Biochemist: The site we want to cover is the receiver domain of a response regulator from Stappiaceae, and its chemistry is mixed. Greasy side chains line its helices and a neighboring loop, but acidic ones sit among them. A binder has to bury the first without stranding the second. What are the two chains?

Structural biologist: The binder is a nanobody, and both chains are numbered sequentially from their first residue.

Target: MQVYIIEDDMAVSDALSVLLEELGHQTVCFDDGEAFLDAARPGAGDMVIVDLGLPGIGGEEVVRQLESEQNPARFIVISGRSRTMIDRSLPVSRDDIVVLRKPLSLPSLVAHLN
Starting nanobody: QVQLQESGGGLVQAGGSLRLSCAASGSITSSYAMGWYRQAPGKEREFVAAILNDDLLLYADSVKGRFTISRDNAKNTVYLQMNSLKPEDTAVYYCAVLQRSGGGYSYWGQGTQVTVSS

Predicted complex (target, then binder):
């Protein structure tokens, strides 16, 4: 499937791309939310993996803007924050958004790429 | 130009422990995600563990809870602590740099043999 990775740490985005492509997915990386929102057009069946700790426009705003457009892509949100802070930060009405807290496991991440 | 050298493999009884090391040239361990893969005879190479940064460690389900990946950037070295070893852990273990460089090749070590006897 097509996976968009929004992560400012290049070591992380490169490694995720390598690991997901080994499993047969296609990846495109963005190092900030502005570049993603300007250039990417995720569609149905696509996944957006977004780190909430982005500089500039945060990952929460990326989710919010795509939700406001009723974009059909699914989300995996990665956060080091507490569940309570995550719940207050995400302005989502959709129950199909996956939140994965650090530290991650590869099987947990991959289980959502279906 | 990048060199990766694995060490620490050997023969160990089931239930035992080994610690693998991967010495890297330059500042590789601080600049890139690093990983461990393994390949048993007649099987495809499989992912074991990765350290993407200090907050993001990834493990295969088969080793989670038994293996621990870590790094010491001052020594340019990545470690794999393997506890509670099982015969099915028998394989050649490879250290790797996890990057999408334009060369199309992940940098790999030569591998170190781990043999777990029952």
């Amino acid at each position: 499937m097509q996976v968009y990775i929004i992560e400012d740490d290049m070591a992380v985005s490169d490694a995720l791309s390598v690991l997901l492509e080994e499993l047969g997915h296609q990846t495109v990386c963005f190092d900030d939310g502005e570049a993603f929102l300007d250039a990417a057009r995720p569609g149905a069946g696509d996944m957006v993996i977004v780190d909430l700790g982005l500089p500039g426009i945060g990952g929460e705003e990326v989710v919010r803007q795509l939700e406001s457009e009723q974009n059909p892509a699914r989300f995996i949100v990665i956060s080091g924050r507490s569940r309570t802070m995550i719940d207050r930060s995400l302005p989502v009405s959709r129950d199909d958004i996956v939140v994965l807290r650090k530290p991650l496991s590869l099987p947990s991440l991959v289980a959502h790429l279906n | 130009q990048v060199q990766l050298q694995e060490s620490g493999g050997g023969l160990v009884q089931a239930g035992g422990s080994l610690r693998l090391s991967c010495a890297a040239s330059g500042s590789i361990t601080s600049s890139y995600a690093m990983g461990w893969y393994r390949q048993a005879p007649g099987k495809e190479r499989e992912f074991v563990a990765a350290i993407l940064n200090d907050d993001l460690l990834l493990y295969a389900d088969s080793v989670k809870g038994r293996f621990t990946i870590s790094r010491d950037n001052a020594k340019n070295t990545v470690y794999l602590q393997m506890n509670s070893l099982k015969p099915e852990d028998t394989a050649v273990y490879y250290c790797a740099v996890l990057q999408r460089s334009g060369g199309g090749y992940s940098y790999w070590g030569q591998g170190t043999q781990v043999t777990v006897s029952s």

The target's greasy surface includes Val12, Ala15, Leu16, Val18, Leu19 and Leu106, with Asp14, Glu21 and Glu22 nearby. In the starting model, the binder's CDR2 leucines cover much of the greasy part, while its Arg100, in CDR3, forms a salt bridge with Glu21. Every structure and every change in binding discussed here comes from a structure prediction model's own scoring of the interface; nothing was measured at the bench.

Biochemist: Begin with CDR2. Leu52 lies against the target's Val12, Ala15 and Leu16. What does L52I do?

Structural biologist: Predicted affinity decreases, so the starting design stands. The model settles on no reliable pose for Ile52, so there are no new contacts to read. Isoleucine is as greasy as leucine but branches closer to the backbone, so shape, rather than polarity, is the likelier problem.

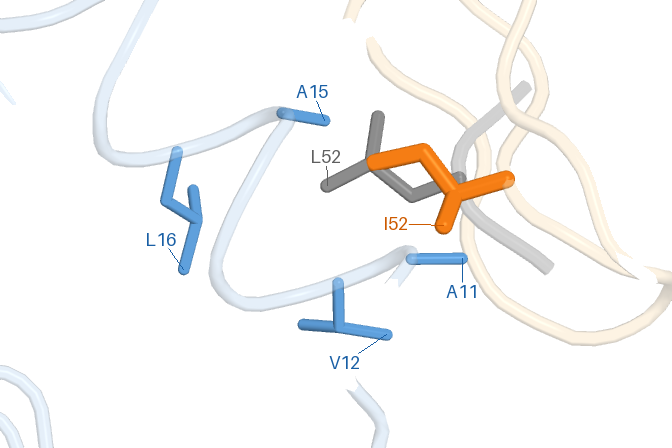
Close-up of L52I, with the old side chain gray, the new one orange and the target's Ala11, Val12, Ala15 and Leu16 blue. In every panel, a dashed line is a polar contact in that particular model; the discussion ignores those that don't recur across predictions.

Biochemist: The next round pairs two replacements: A50L in CDR2, where Ala50 has no steady contact, and L98V in CDR3, where Leu98 touches the target's Ala15.

Structural biologist: The pair is computed to be strongly favorable and becomes the best design so far. Leu50 now covers the target's Val18 and Leu19, and Val98 lies against Asp14 and Val18. The whole pose shifts too: binder Tyr32 gains Ala11, while Tyr37 lets go of Glu22. Added greasy contact from Leu50 probably helps, but the round can't divide the credit.

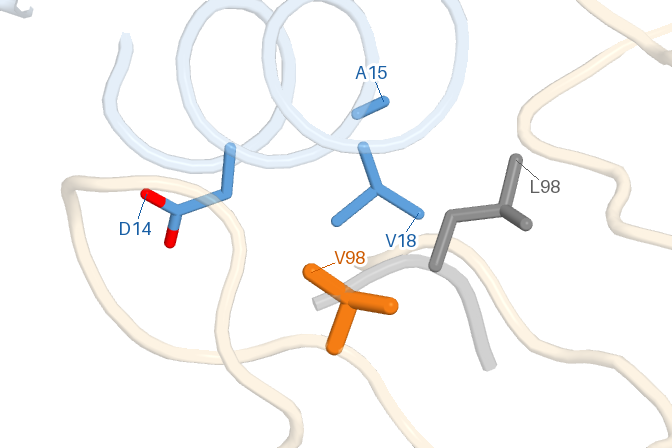
Close-up of L98V beside the target's Asp14, Ala15 and Val18.

Biochemist: In the new pose, Leu56 of CDR2 rests on the target's Leu104, Ser105 and Leu106, and Gly104 of CDR3 just grazes Val18. Suppose L56F and G104I come together?

Structural biologist: Together they are computed to be highly unfavorable, and the best design so far is kept. Neither new side chain gets a trustworthy position. Both are bulkier than what they replace, so crowding is a reasonable guess, though not one that can be pinned on either.

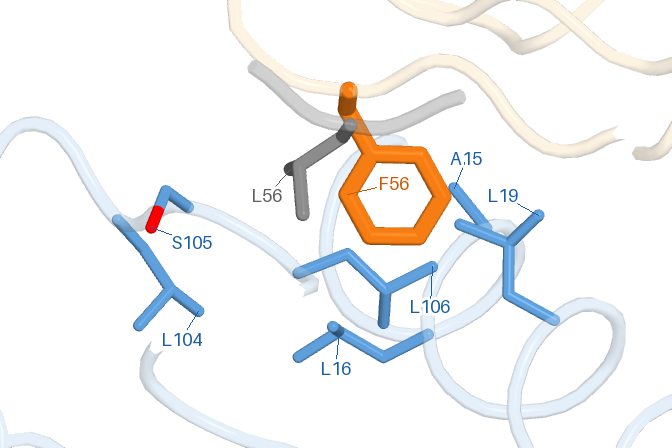
Close-up of L56F, the variant laid onto the earlier design's pose, near the target's Ala15, Leu16, Leu19, Leu104, Ser105 and Leu106.

Biochemist: Then a gentler change at the same place, L56I, joined by R100F in CDR3. Arg100 holds the target's Asp14 through a backbone hydrogen bond.

Structural biologist: Predicted affinity decreases sharply, and neither replacement is carried forward. The model offers no dependable pose for Ile56 or Phe100. Phenylalanine gives up a positive charge near an acidic patch, which may matter, but the two changes remain entangled.

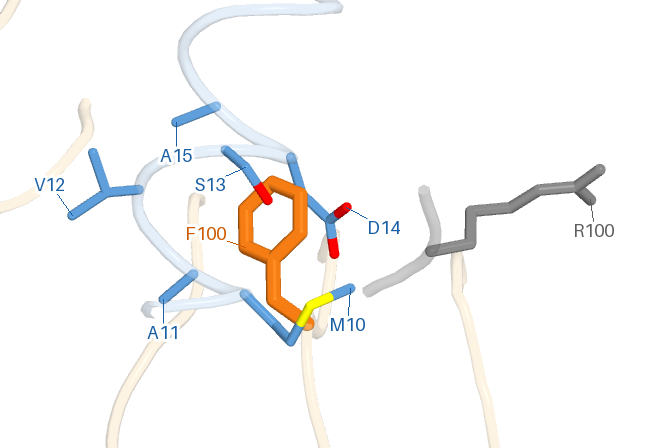
Close-up of R100F, the variant laid onto the earlier design's pose, near the target's Met10, Ala11, Val12, Ser13, Asp14 and Ala15.

Biochemist: Now a single replacement, V98N. Val98 sits between the target's Asp14 and Val18, so a polar side chain might suit one neighbor and not the other.

Structural biologist: It is computed to be highly unfavorable, and Val98 stays. Asn98 finds no convincing placement. An amide is costly to bury beside a greasy residue such as Val18, which probably outweighs anything it could offer Asp14.

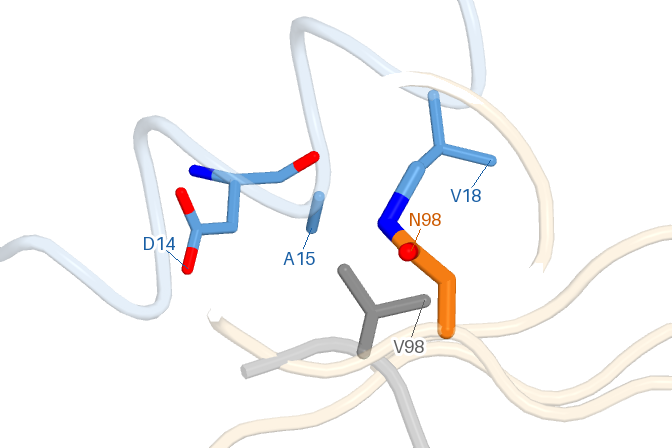
Close-up of V98N near the target's Asp14, Ala15 and Val18.

Biochemist: Over to CDR1, where Tyr32 lies against the target's Ala11. Does Y32F, which removes only the hydroxyl, change anything?

Structural biologist: Predicted affinity holds about level, so the tyrosine is kept. Phe32 touches Ala11 more lightly, while binder Leu52 picks up contact with that same alanine. The hydroxyl therefore seems to contribute little here.

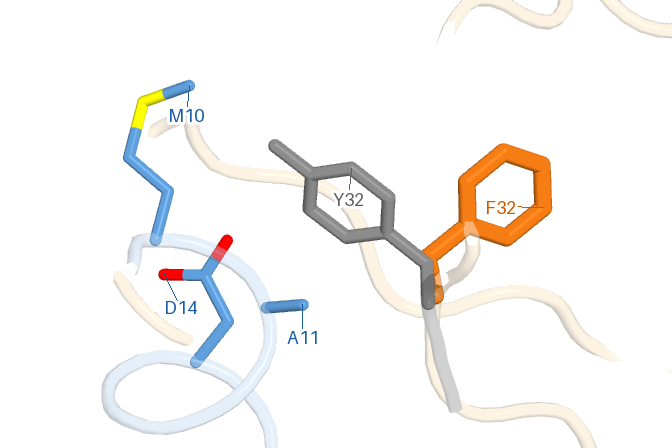
Close-up of Y32F near the target's Met10, Ala11 and Asp14.

Biochemist: Cut deeper, then: Y32S with L50A, shrinking the side chains over Ala11 and over Val18 and Leu19.

Structural biologist: The pair brings a large predicted loss of affinity and is dropped. Neither Ser32 nor Ala50 is placed with confidence. Both replacements remove greasy surface, a likely cause, but their shares can't be separated.

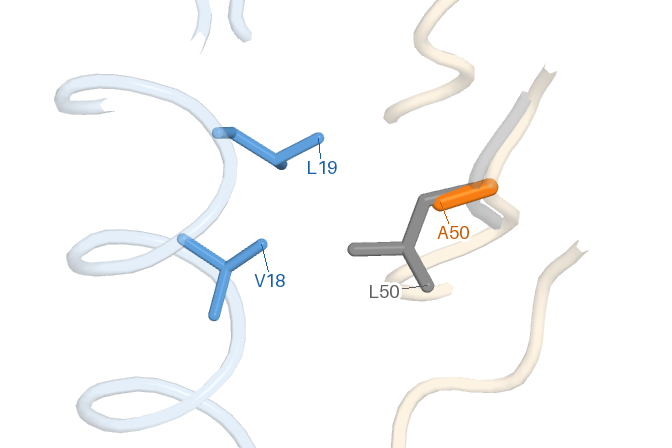
Close-up of L50A, the variant laid onto the earlier design's pose, near the target's Val18 and Leu19.

Biochemist: And the opposite direction at position 32, with Y32W alone?

Structural biologist: It is computed to be unfavorable, so Tyr32 remains. Despite its larger ring system, Trp32 makes only a glancing contact with Ala11. Since phenylalanine was tolerated, the extra bulk is the probable fault.

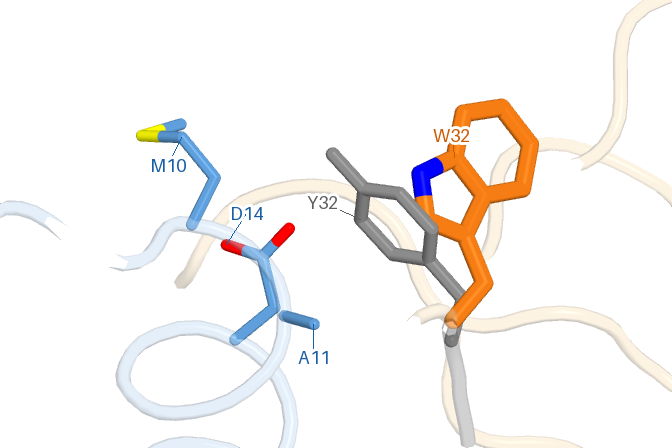
Close-up of Y32W near the target's Met10, Ala11 and Asp14.

Biochemist: Two more at once: A33L in CDR1, where Ala33 meets the target's Ala15, and L58N in CDR2, where Leu58 covers Leu19, Leu23 and Leu106.

Structural biologist: Predicted affinity falls a long way, and the best design so far is unchanged. Both new side chains lack a reliable pose. Asparagine is a poor match for three leucines, which may explain much of the drop, though the larger residue at 33 could also contribute.

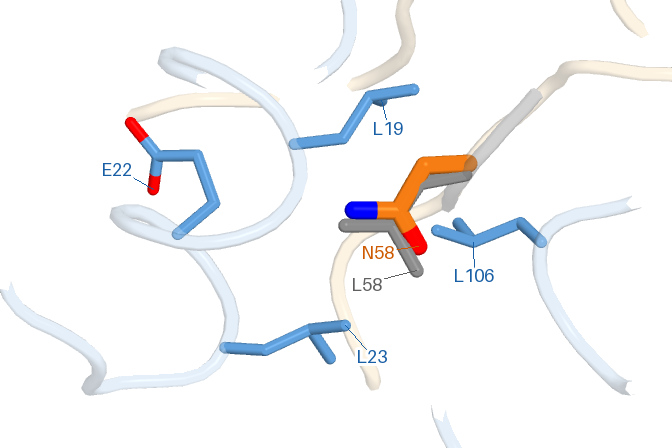
Close-up of L58N, the variant laid onto the earlier design's pose, near the target's Leu19, Glu22, Leu23 and Leu106.

Biochemist: Asp55, in CDR2, touches the target's Ser105 and shares a backbone-to-backbone hydrogen bond with Leu106. What happens with D55Y?

Structural biologist: Predicted affinity increases, and Tyr55 joins the best design so far. It keeps the backbone bond and Ser105, and adds contact with Pro103. An aromatic ring suits a proline better than a charged carboxylate does, which plausibly accounts for the gain. Binder Arg100 also shows its salt bridge with Glu21 in this model.

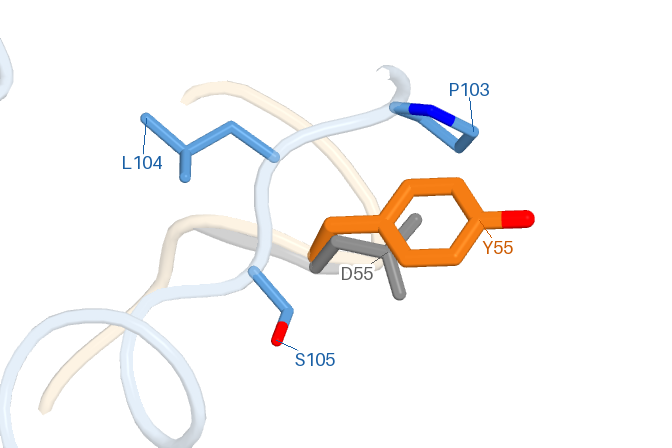
Close-up of D55Y near the target's Pro103, Leu104 and Ser105.

Biochemist: Next come two residues at the margin, S31G in CDR1 and S101V in CDR3. Ser31 brushes the target's Ala11, and Ser101 brushes Met10.

Structural biologist: Together they are computed to be unfavorable, and both serines stay. Gly31 still brushes Ala11, whereas Val101 has no steady partner. Such faint contacts don't really explain the loss.

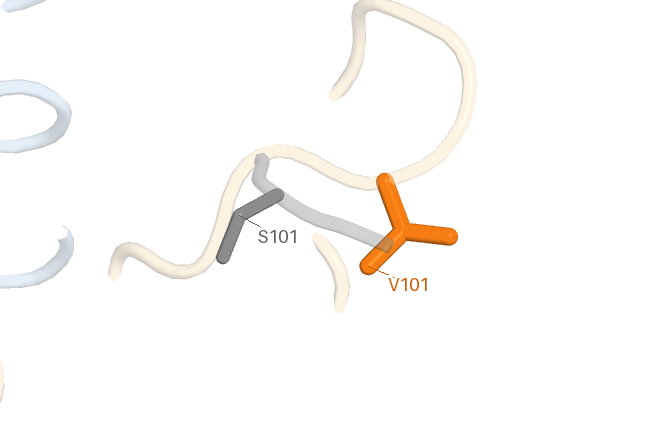
Close-up of S101V, the old binder laid onto the new pose, with no target residue close enough to be drawn.

Biochemist: What if Y55D restores the original aspartate while A33V enlarges the CDR1 alanine?

Structural biologist: Predicted affinity decreases, so Tyr55 and Ala33 are retained. Asp55 keeps Ser105 and the backbone bond but loses Pro103, mirroring the earlier gain in reverse. Val33 does gain Ala15 and Val18, yet binder Tyr32, Leu50 and Leu52 each lose a contact elsewhere. The return to aspartate is a likely contributor, with Val33's part unresolved.

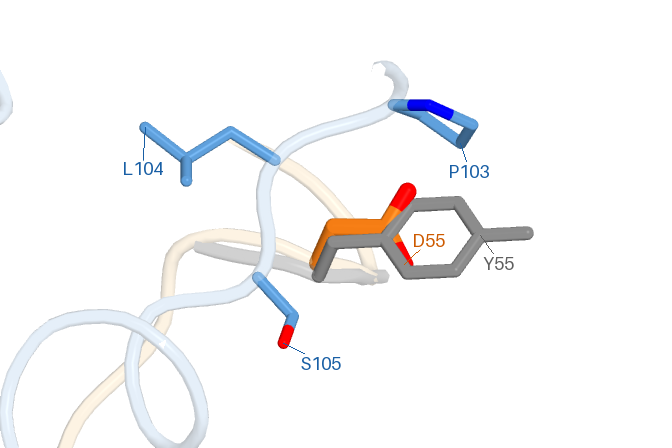
Close-up of Y55D near the target's Pro103, Leu104 and Ser105.

Biochemist: Y32H and R100F together? Arg100 now has its salt bridge with Glu21, a hydrogen bond to Ser17 and its backbone bond to Asp14.

Structural biologist: The combination is computed to be highly unfavorable, and it goes no further. Neither His32 nor Phe100 has a believable pose. Phenylalanine cannot form a salt bridge with Glu21, a probable part of the cost, but histidine's share is unknown.

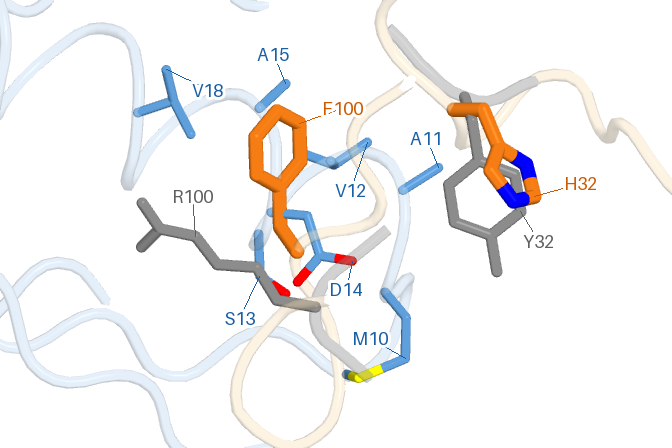
Close-up of R100F and Y32H, the variant laid onto the earlier design's pose, near the target's Met10, Ala11, Val12, Ser13, Asp14, Ala15 and Val18.

Biochemist: Now two serines in CDR2, Y55S and L58S.

Structural biologist: Predicted affinity drops steeply, and both original residues are kept. Ser55 retains Ser105 and the backbone bond but not Pro103. Ser58 merely skims Leu19 and Leu106 and loses Leu23. Small polar side chains cover this greasy surface poorly, the likely reason, though the round doesn't rank the two.

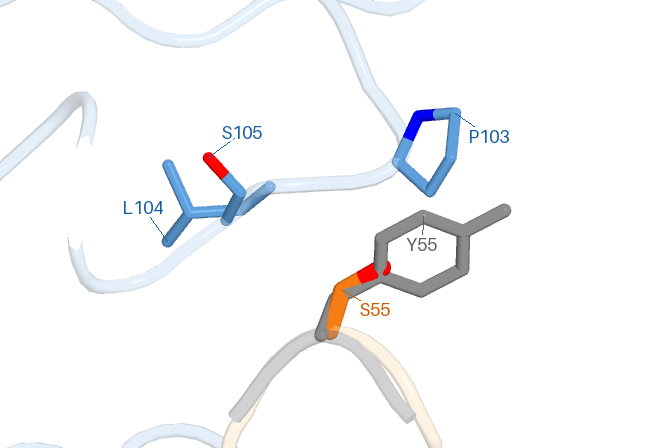
Close-up of Y55S near the target's Pro103, Leu104 and Ser105.

Biochemist: A long, charged side chain at that position, Y55R, alongside the conservative V98I?

Structural biologist: They are computed to be highly unfavorable together, leaving the best design so far as it was. Neither side chain is modelled with confidence. Arginine gives up the aromatic ring over Pro103, but this round alone cannot clear isoleucine.

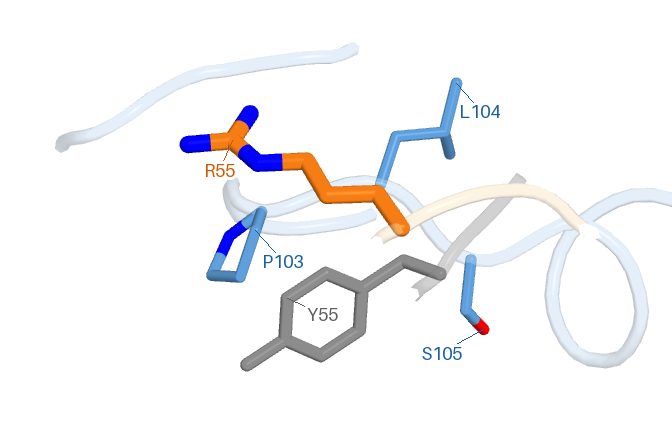
Close-up of Y55R, the variant laid onto the earlier design's pose, near the target's Pro103, Leu104 and Ser105.

Biochemist: L56I returns, this time with Y59H. Tyr59, also in CDR2, has no steady contact with the target.

Structural biologist: Predicted affinity increases, and both replacements enter the best design so far. Ile56 touches Leu16 and Leu104, giving up Ser105 and Leu106, while binder Phe47 gains Leu19. His59 still touches nothing steadily. The contacts moved more than they grew, so they don't clearly explain the gain or show which replacement earned it.

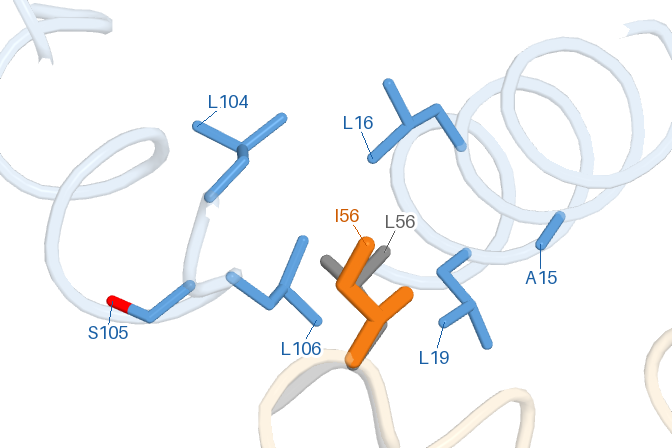
Close-up of L56I near the target's Ala15, Leu16, Leu19, Leu104, Ser105 and Leu106.

Biochemist: And V98I again, now with S31N in CDR1?

Structural biologist: There is no real change in predicted affinity, so Val98 and Ser31 stay. Ile98 lightly touches Asp14 and Val18, and Asn31 grazes Asp9 and Ala11. Isoleucine keeps position 98 greasy, which fits its being tolerated where asparagine was not.

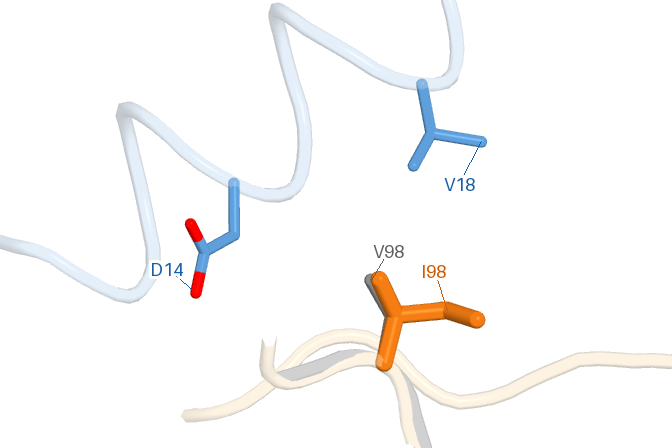
Close-up of V98I near the target's Asp14 and Val18.

Biochemist: Which design ends up on top?

Structural biologist: The one carrying A50L, L98V, D55Y, L56I and Y59H. Its predicted affinity is far above the starting design's, though whether it truly binds is unknown.

Final nanobody: QVQLQESGGGLVQAGGSLRLSCAASGSITSSYAMGWYRQAPGKEREFVALILNDYILLHADSVKGRFTISRDNAKNTVYLQMNSLKPEDTAVYYCAVVQRSGGGYSYWGQGTQVTVSS

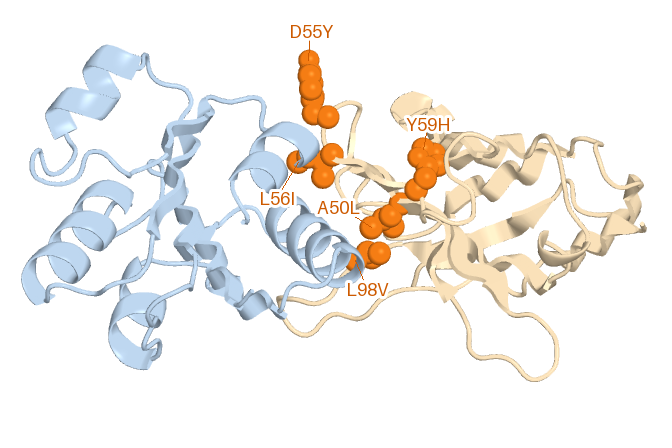
The whole final complex, target pale blue and binder pale orange, with the side chains that differ from the start as orange spheres.

Biochemist: So what does this target want from a binder?

Structural biologist: The predictions favor a greasy CDR2 centered on leucines at 50, 52 and 58, set against the target's Val12, Ala15, Val18, Leu19, Leu23 and Leu106. Isoleucine at 52 lowers the prediction by itself. The cases against alanine at 50 and against asparagine or serine at 58 are strong but come from paired changes. Position 55 favors tyrosine, which reaches Pro103; aspartate is weaker, and serine and arginine fell only in company. Position 56 accepts isoleucine in the final setting, though its own effect was never isolated.

Biochemist: And the other loops?

Structural biologist: At 98, keep a modest greasy side chain, valine or perhaps isoleucine, and avoid asparagine. At 32, tyrosine or phenylalanine serves, while tryptophan looks too large. Arg100 is worth keeping for Glu21, Ser17 and Asp14; phenylalanine failed there twice in the predictions, each time with a partner. Ala33 is best left small, with the same caution. Above all, the predictions advise against putting polar side chains over the leucines, or giving up the positive charge that answers the acidic patch.